# Nanobody mutants against a bacterial response regulator receiver protein

Target, a bacterial response regulator receiver protein: MEKKSILIIDDDPLTCTVIKNHLRNSMYTSTCLRKGTTASELLFRTPDDFSLIFLDRVLPDIDSSALLKSLKTHPTLRAIPVIMITANAEKSEKINAFQNGIYDLLMKPLDKKLLLLVIKRALEDSRNLVLC

Starting nanobody, numbered sequentially along its chain: QVQLQESGGGLVQAGGSLRLSCAASGTTASFYLMGWYRQAPGKQREWVAGIFSTGTIAYADFVKGRFTISRDNAKNTVFLQMNSLKPEDTAVYYCNRLDLNTGRPNEPWGKGTQVTVSS

The two are predicted to dock like this:
Amino acid sequence: MEKKSILIIDDDPLTCTVIKNHLRNSMYTSTCLRKGTTASELLFRTPDDFSLIFLDRVLPDIDSSALLKSLKTHPTLRAIPVIMITANAEKSEKINAFQNGIYDLLMKPLDKKLLLLVIKRALEDSRNLVLC
Amino acid sequence: QVQLQESGGGLVQAGGSLRLSCAASGTTASFYLMGWYRQAPGKQREWVAGIFSTGTIAYADFVKGRFTISRDNAKNTVFLQMNSLKPEDTAVYYCNRLDLNTGRPNEPWGKGTQVTVSS
Repeated sequence: MEKKSILIIDDDPLTCTVIKNHLRNSMYTSTCLRKGTTASELLFRTPDDFSLIFLDRVLPDIDSSALLKSLKTHPTLRAIPVIMITANAEKSEKINAFQNGIYDLLMKPLDKKLLLLVIKRALEDSRNLVLC
Repeated sequence: QVQLQESGGGLVQAGGSLRLSCAASGTTASFYLMGWYRQAPGKQREWVAGIFSTGTIAYADFVKGRFTISRDNAKNTVFLQMNSLKPEDTAVYYCNRLDLNTGRPNEPWGKGTQVTVSS
């Protein structure tokens, strides 16, 4: 059975712990990285390794919008659904997320049921686009 | 391939209401990441509203609570309820899905549905 690998880009170790705990006993594996530059290097080096990205809106080292833009210009990485996570979803953040092609936007603290639902939908949408 | 058909436009007096529909057909693939757009004569197409896969909704600033986007997954249909219409809302309205590969609306666009608001 092939497990889907998820990349979590967030500098808050609590976020990583919460997501990994929510994914326990699921068919998903996850990798946490604290910095956008480290995540970018990994993704560009191994573009086939991850099926889904959780991206914190605020990163300590780079603009998350710039990282997203670089992923969307890459022939392989652009197909990976990106779910933005944020502590506060103001109206402007929802507008920006939708217009920049973020698959979904989740509020911290991350609810287990919603997290699993959005992962399932994002992976199904990615597979259906390829299979069509 | 998902095919989208806009409907529900028409002529209405200012202050009136219209309900636009966006019916998806073709495959049974999901139609999440749906949005409404509009284009007035001589202007660029602009985003009106969007709905994420989990149902989170976003509206353009000019909507100011007058429009409501909703989705009926069982019918593969997205709606735009437009209330308190103004002459400035006169435009061709389009629905579209975001292309996950580009993060932009799919091409080509549909024919849209004309909304005309008289004063």

All structures and binding outcomes below were predicted by computation rather than measured.

## Phenylalanine in place of Gly50, serine in place of Gly103

In the starting nanobody, the first working design, Gly50 (CDR2) grazed target Phe98, and Gly103 (CDR3) grazed target Gln99, Asn100 and Gly101. The mutant's predicted binding fell far below the working design's. No reliable complex emerged, perhaps because a ring at position 50 crowded Phe98, and both swaps were dropped.

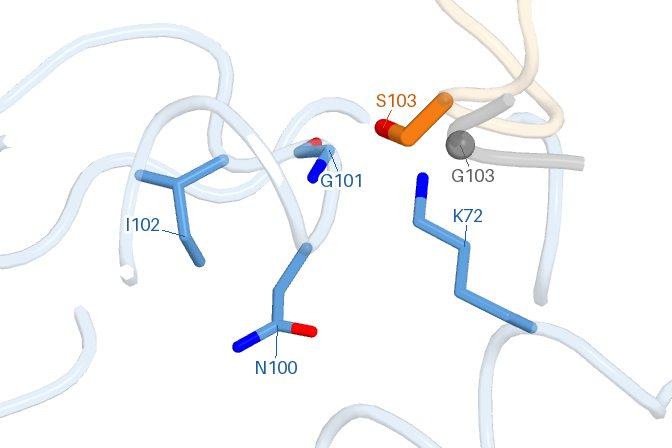
Serine (orange) in place of Gly103 (gray), overlaid on the earlier pose near target Asn100 and Gly101 (blue). These views use one predicted model apiece and draw its polar contacts as dashes; some don't hold up in repeat predictions, and the text doesn't count them.

## Serine in place of Ala29, leucine in place of Pro105

Binder Ala29 (CDR1) brushed target Asn128, while Pro105 (CDR3) had no stable partner. In summary, the swaps were a large predicted setback and were discarded. The binder could not be placed confidently, which such sparse contacts did not explain.

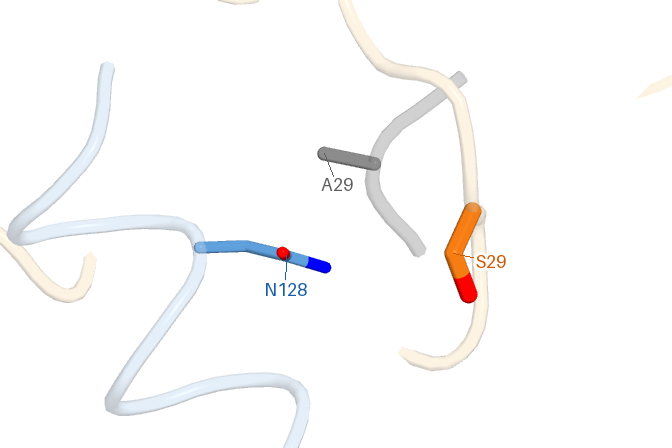
Serine in place of Ala29, overlaid on the earlier pose near target Asn128.

## Leucine in place of Gly35, valine in place of Gly50

Binder Gly35 (CDR1) and Gly50 both lightly touched target Phe98. With these swaps, the nanobody was expected to bind far worse. Its position became uncertain, suggesting that one or both glycines had left necessary room for Phe98. Both glycines stayed.

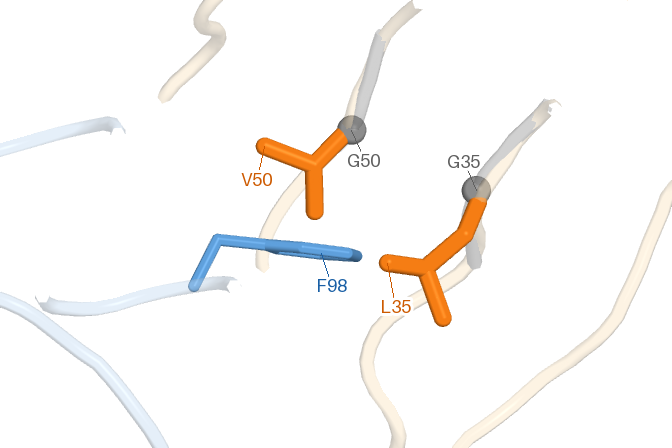
Leucine and valine in place of Gly35 and Gly50, overlaid on the earlier pose beside target Phe98.

## Isoleucines in place of Leu33 and Thr54, histidine in place of Tyr59, arginine in place of Leu98

Binder Leu33 (CDR1) rested against target Tyr103, and Leu98 (CDR3) against target Phe98. In CDR2, Thr54 hydrogen-bonded to target Asp104 and contacted Leu114 and Val118, while Tyr59 skimmed target Lys91 and Ile95. The consequence was a large gain in predicted binding, and this mutant became the working design.

Ile33 reached both target Phe98 and Tyr103. Ile54 lost the side-chain hydrogen bond, kept the backbone one and added target Leu117, probably suiting that nonpolar helical patch. Arg98 lay against target Phe98 and Gly101 and hydrogen-bonded to the backbone of Phe98 and Ile102, which a leucine side chain cannot do. His59 remained peripheral. Binder Tyr32 gained a hydrogen bond to target Glu124, while binder Leu100 lost its backbone bond to target Lys72. No single swap could be credited.

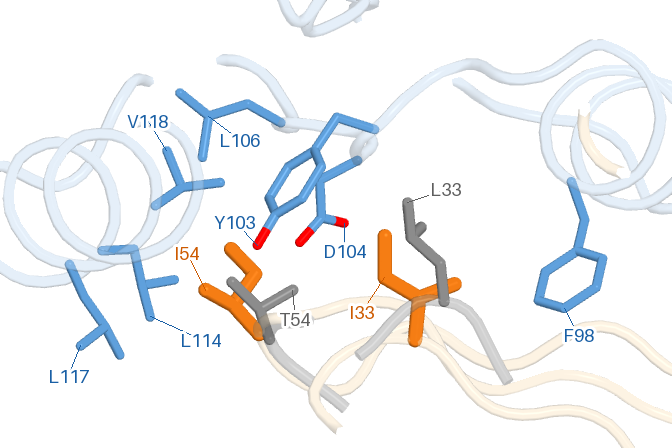
Isoleucines in place of Leu33 and Thr54, with target Phe98, Tyr103, Leu114, Leu117 and Val118.

## Arginine in place of Ile54, tryptophan in place of Ile57, histidine in place of Thr102, phenylalanine in place of Gly103

Binder Ile54 occupied the nonpolar patch, Ile57 (CDR2) brushed target Lys94, and CDR3's Thr102 and Gly103 skirted target Gln99 and Gly101. Owing to these swaps, the modelled complex weakened sharply, and none was kept. No dependable arrangement remained, possibly reflecting charge in the patch or extra bulk at the edges.

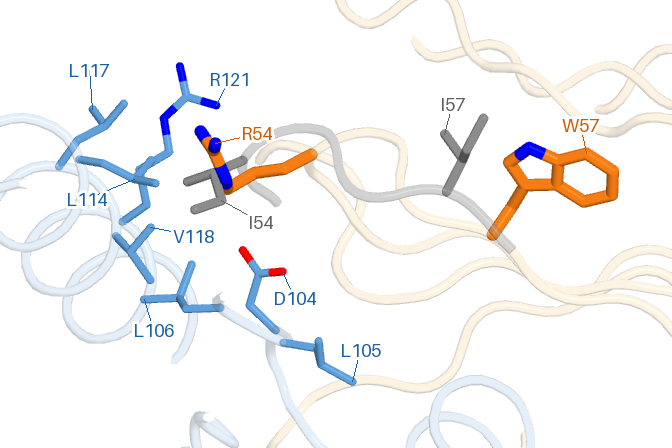
Arginine and tryptophan in place of Ile54 and Ile57, with target Asp104, Leu114 and Arg121.

## Aspartate in place of Ile54, leucine in place of Ala58

Binder Ile54 contacted target Asp104 as well as the patch, and Ala58 (CDR2) met target Lys94 and Ile95. The swaps greatly weakened predicted binding and were dropped. The mutant had no clear placement; aspartate may have repelled Asp104, or leucine may have been too large.

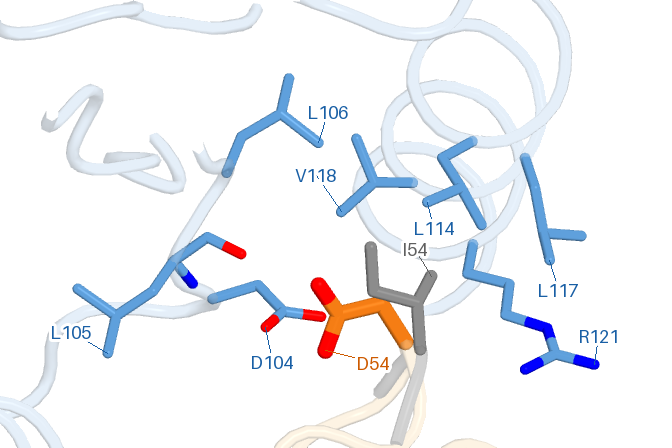
Aspartate in place of Ile54, overlaid on the earlier pose near target Asp104, Leu114 and Val118.

## Alanine in place of Leu100, glycine in place of Asn106

In CDR3, Leu100 lay against target Tyr103, Asp125 and Leu129, whereas Asn106 made no lasting contact. The mutant outperformed the working design in predicted binding and replaced it.

Ala100 retained target Tyr103 and Asp125. Binder Asn101 gained a hydrogen bond to the backbone of target Ala79 but left Arg78, and binder Ala58 left target Ile95. A smaller side chain or a more flexible backbone may have let CDR3 settle better.

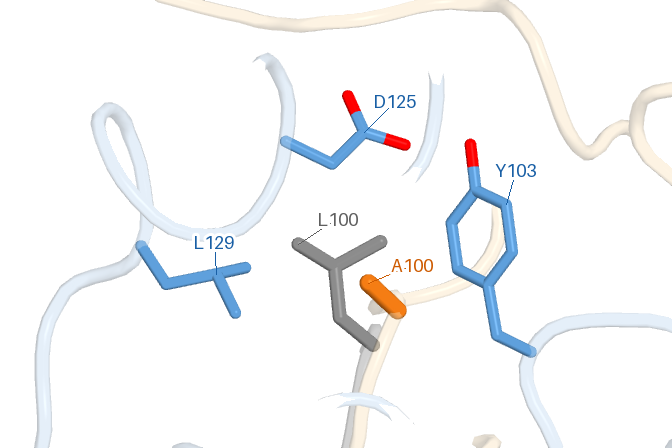
Alanine in place of Leu100, with target Tyr103, Asp125 and Leu129.

## Tyrosines in place of Phe52 and His59, isoleucine in place of Arg98, leucine in place of Ala100

Binder Phe52 (CDR2) nestled among target Ala97, Phe98, Tyr103, Asp104 and Leu105. His59 was peripheral, Arg98 bonded to the target backbone, and Ala100 met target Tyr103 and Asp125. Overall, this was a large predicted setback, and nothing was retained. No credible complex formed. Since Tyr59 and Leu100 had been tolerated earlier, the added hydroxyl at 52 or the loss of arginine seemed likelier causes.

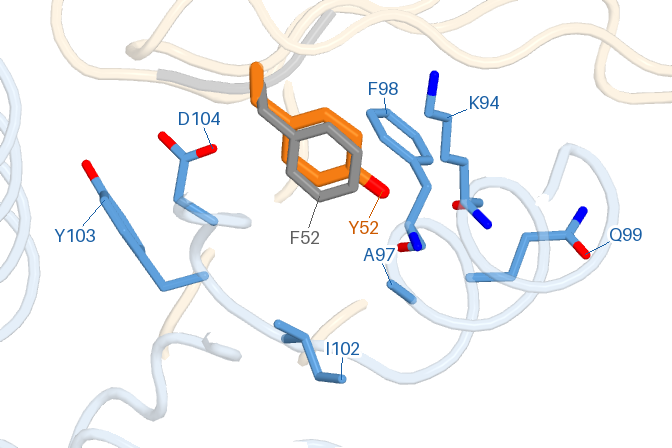
Tyrosine in place of Phe52, overlaid on the earlier pose among target Ala97, Phe98 and Tyr103.

## Isoleucine in place of Phe52, phenylalanine in place of Ala100

Binder Phe52 and Ala100 both adjoined target Tyr103. With both replaced, the nanobody was expected to bind far worse, so the working design stood. Placement was unreliable, perhaps because isoleucine could not match the flat ring's packing or phenylalanine overfilled position 100.

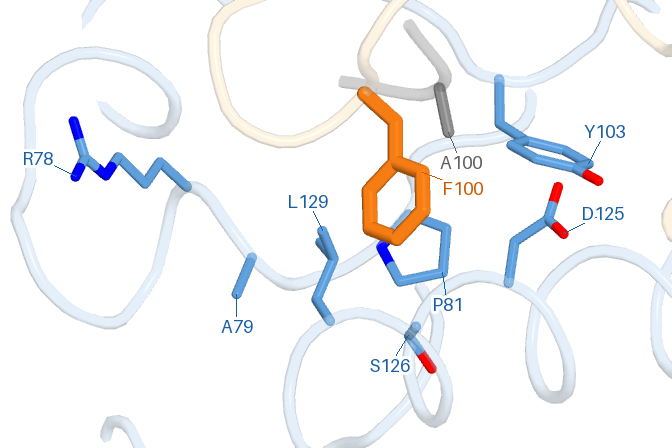
Phenylalanine in place of Ala100, with target Pro81, Tyr103, Asp125 and Leu129.

## Tryptophan in place of Ser30, lysine in place of Tyr32, aspartate in place of Gly35, glutamate in place of Ile51

In CDR1, Ser30 hydrogen-bonded to target Asp125, and Tyr32 engaged target Arg121 and Glu124. Binder Gly35 and Ile51 (CDR2) grazed target Phe98. The computed consequence was worse binding, and the swaps were discarded.

The binder shifted. Lys32 formed a salt bridge with target Asp125, but the other new residues found no stable partners. Despite some new packing elsewhere, binder Ile33 and framework Trp47 both lost target Phe98, and Trp47 also lost target Ile95. Acidic groups near Phe98 may have disrupted this nonpolar cluster.

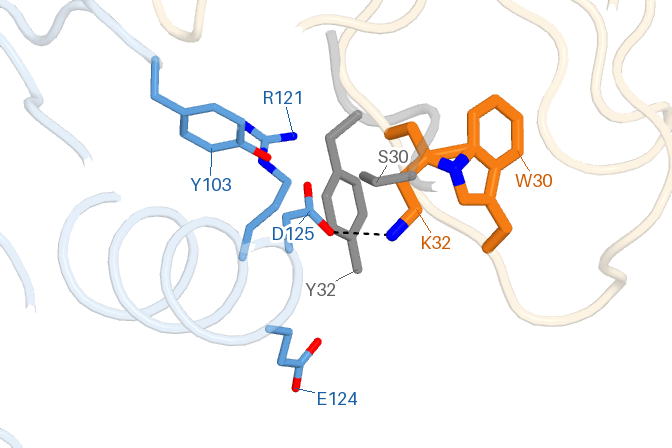
Tryptophan and lysine in place of Ser30 and Tyr32, with target Arg121, Glu124 and Asp125.

## Phenylalanine in place of Gly35, aspartate in place of Asn101

Binder Gly35 bordered target Phe98, and Asn101 hydrogen-bonded to target Lys72 and Ala79. Owing to the swaps, the predicted complex weakened greatly, and neither was kept. Its geometry was unresolved, consistent with crowding at Phe98, although the new charge could have contributed.

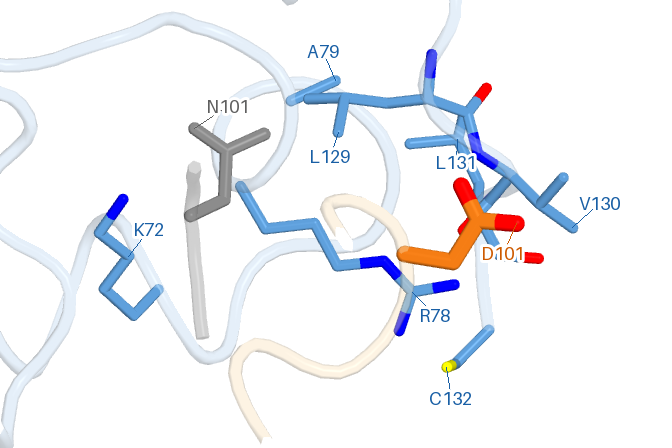
Aspartate in place of Asn101, overlaid on the earlier pose near target Lys72, Arg78 and Ala79.

## Leucine in place of Gly50, phenylalanine in place of Ile57, asparagine in place of Asp99, glutamine in place of Thr102

These CDR2 and CDR3 residues made only glancing contacts, with target Phe98, Lys94, Leu129 and Gln99 through Gly101, respectively. The swaps severely weakened modelled binding and were dropped. No convincing placement emerged, possibly again because position 50 lacked room for a side chain.

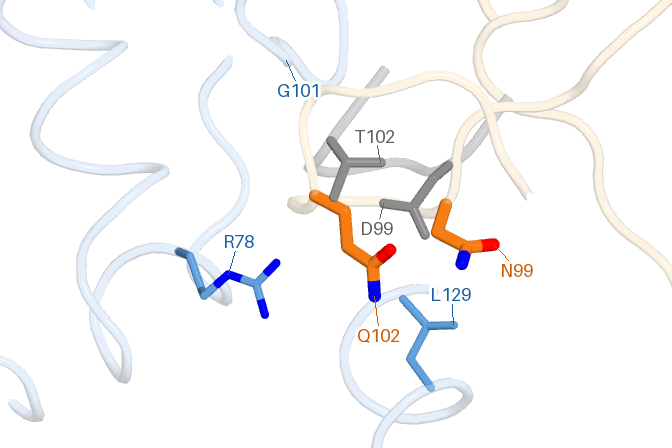
Asparagine and glutamine in place of Asp99 and Thr102, with target Arg78, Gly101 and Leu129.

## Threonine in place of Ile57, isoleucine in place of Asn101

Binder Ile57 brushed target Lys94, while Asn101 bonded to target Lys72 and Ala79. The mutant's predicted binding surpassed the working design's, and both swaps were carried forward.

Ile101 kept its backbone bond to Lys72 and lost the bond to Ala79, but nestled against target Ala79, Pro81 and Leu129. Thr57 still only brushed Lys94, so broader nonpolar packing at 101 was the likelier explanation, though it was not tested alone.

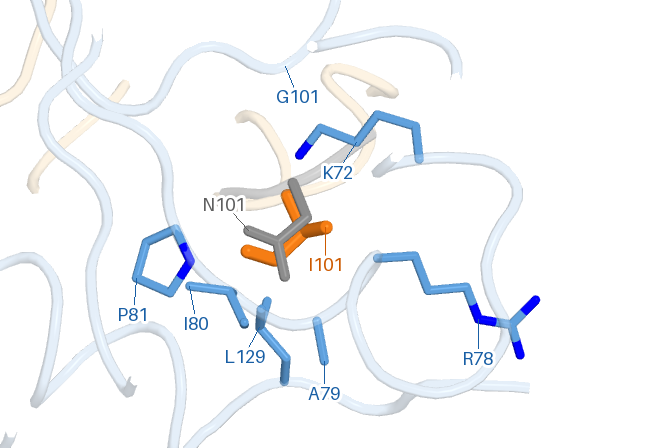
Isoleucine in place of Asn101, with target Lys72, Ala79, Pro81 and Leu129.

## Valine in place of Tyr32, glutamate in place of Ile33

Binder Tyr32 engaged target Arg121 and Glu124, and Ile33 bridged target Phe98 and Tyr103. The pair amounted to a major predicted setback and was discarded. The binder lacked a reliable position, plausibly because valine removed a hydrogen bond and glutamate put charge against two aromatic rings.

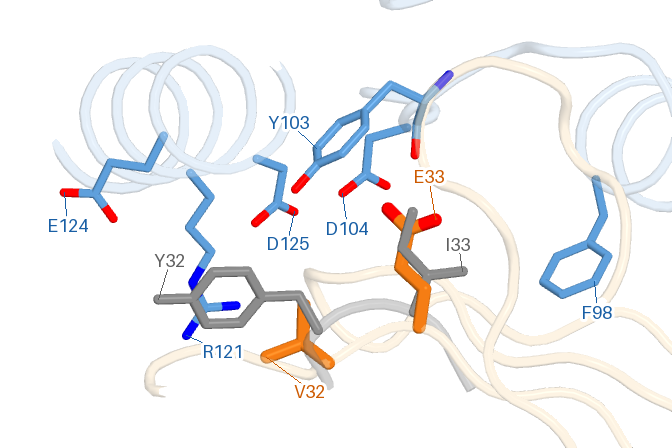
Valine and glutamate in place of Tyr32 and Ile33, with target Phe98, Tyr103, Arg121 and Glu124.

## Tyrosine in place of Phe52, valine in place of Ile101

Binder Phe52 sat against target Phe98, Tyr103 and their neighbours, while Ile101 covered target Ala79, Pro81 and Leu129. The consequence was far worse predicted binding, and neither swap was kept. As with the earlier Tyr52 mutant, no trustworthy complex emerged, suggesting a poorly accommodated hydroxyl, though valine may also have cost packing.

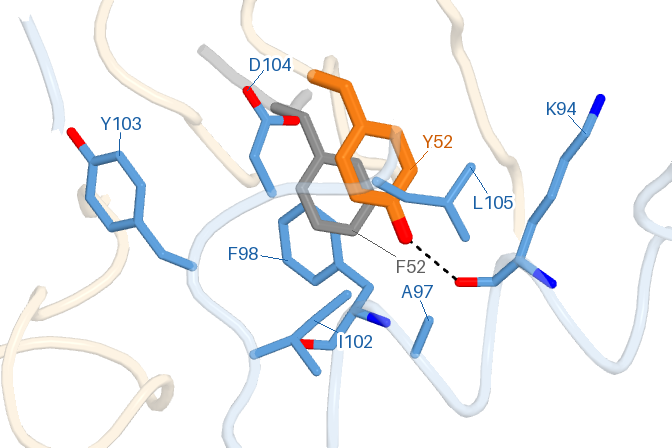
Tyrosine in place of Phe52, with target Ala97, Phe98, Tyr103 and Leu105.

## Final design and predicted preferences

The best design, predicted to bind far better than the start, carried Ile33, Ile54, Thr57, His59, Arg98, Ala100, Ile101 and Gly106.

Final sequence: QVQLQESGGGLVQAGGSLRLSCAASGTTASFYIMGWYRQAPGKQREWVAGIFSIGTTAHADFVKGRFTISRDNAKNTVFLQMNSLKPEDTAVYYCNRRDAITGRPGEPWGKGTQVTVSS

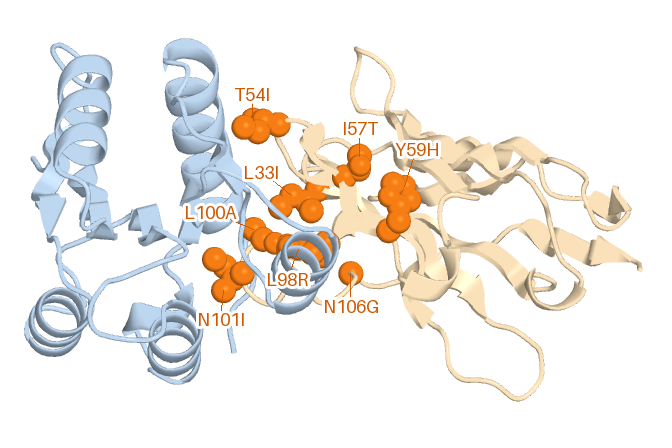
The final complex, with the target pale blue, the binder pale orange and changed side chains as orange spheres.

The predictions favored surrounding target Phe98 and Tyr103 with the binder's nonpolar Ile33, Trp47 and Phe52, while Arg98 bonded to the adjacent target backbone. They favored isoleucine at binder 54 for target Leu114, Leu117 and Val118, a small residue at 100, and isoleucine at 101 for target Ala79, Pro81 and Leu129. Polar links persisted from binder Ser30, Tyr32, Ser53 and Asp61 to target Asp125, Glu124, Asp104 and Lys91, respectively.

They disfavored mutants that enlarged binder Gly35 or Gly50, put charge at 33 or 54, or replaced Phe52, even with tyrosine. Because every mutant combined swaps, these preferences for individual positions remained inferences.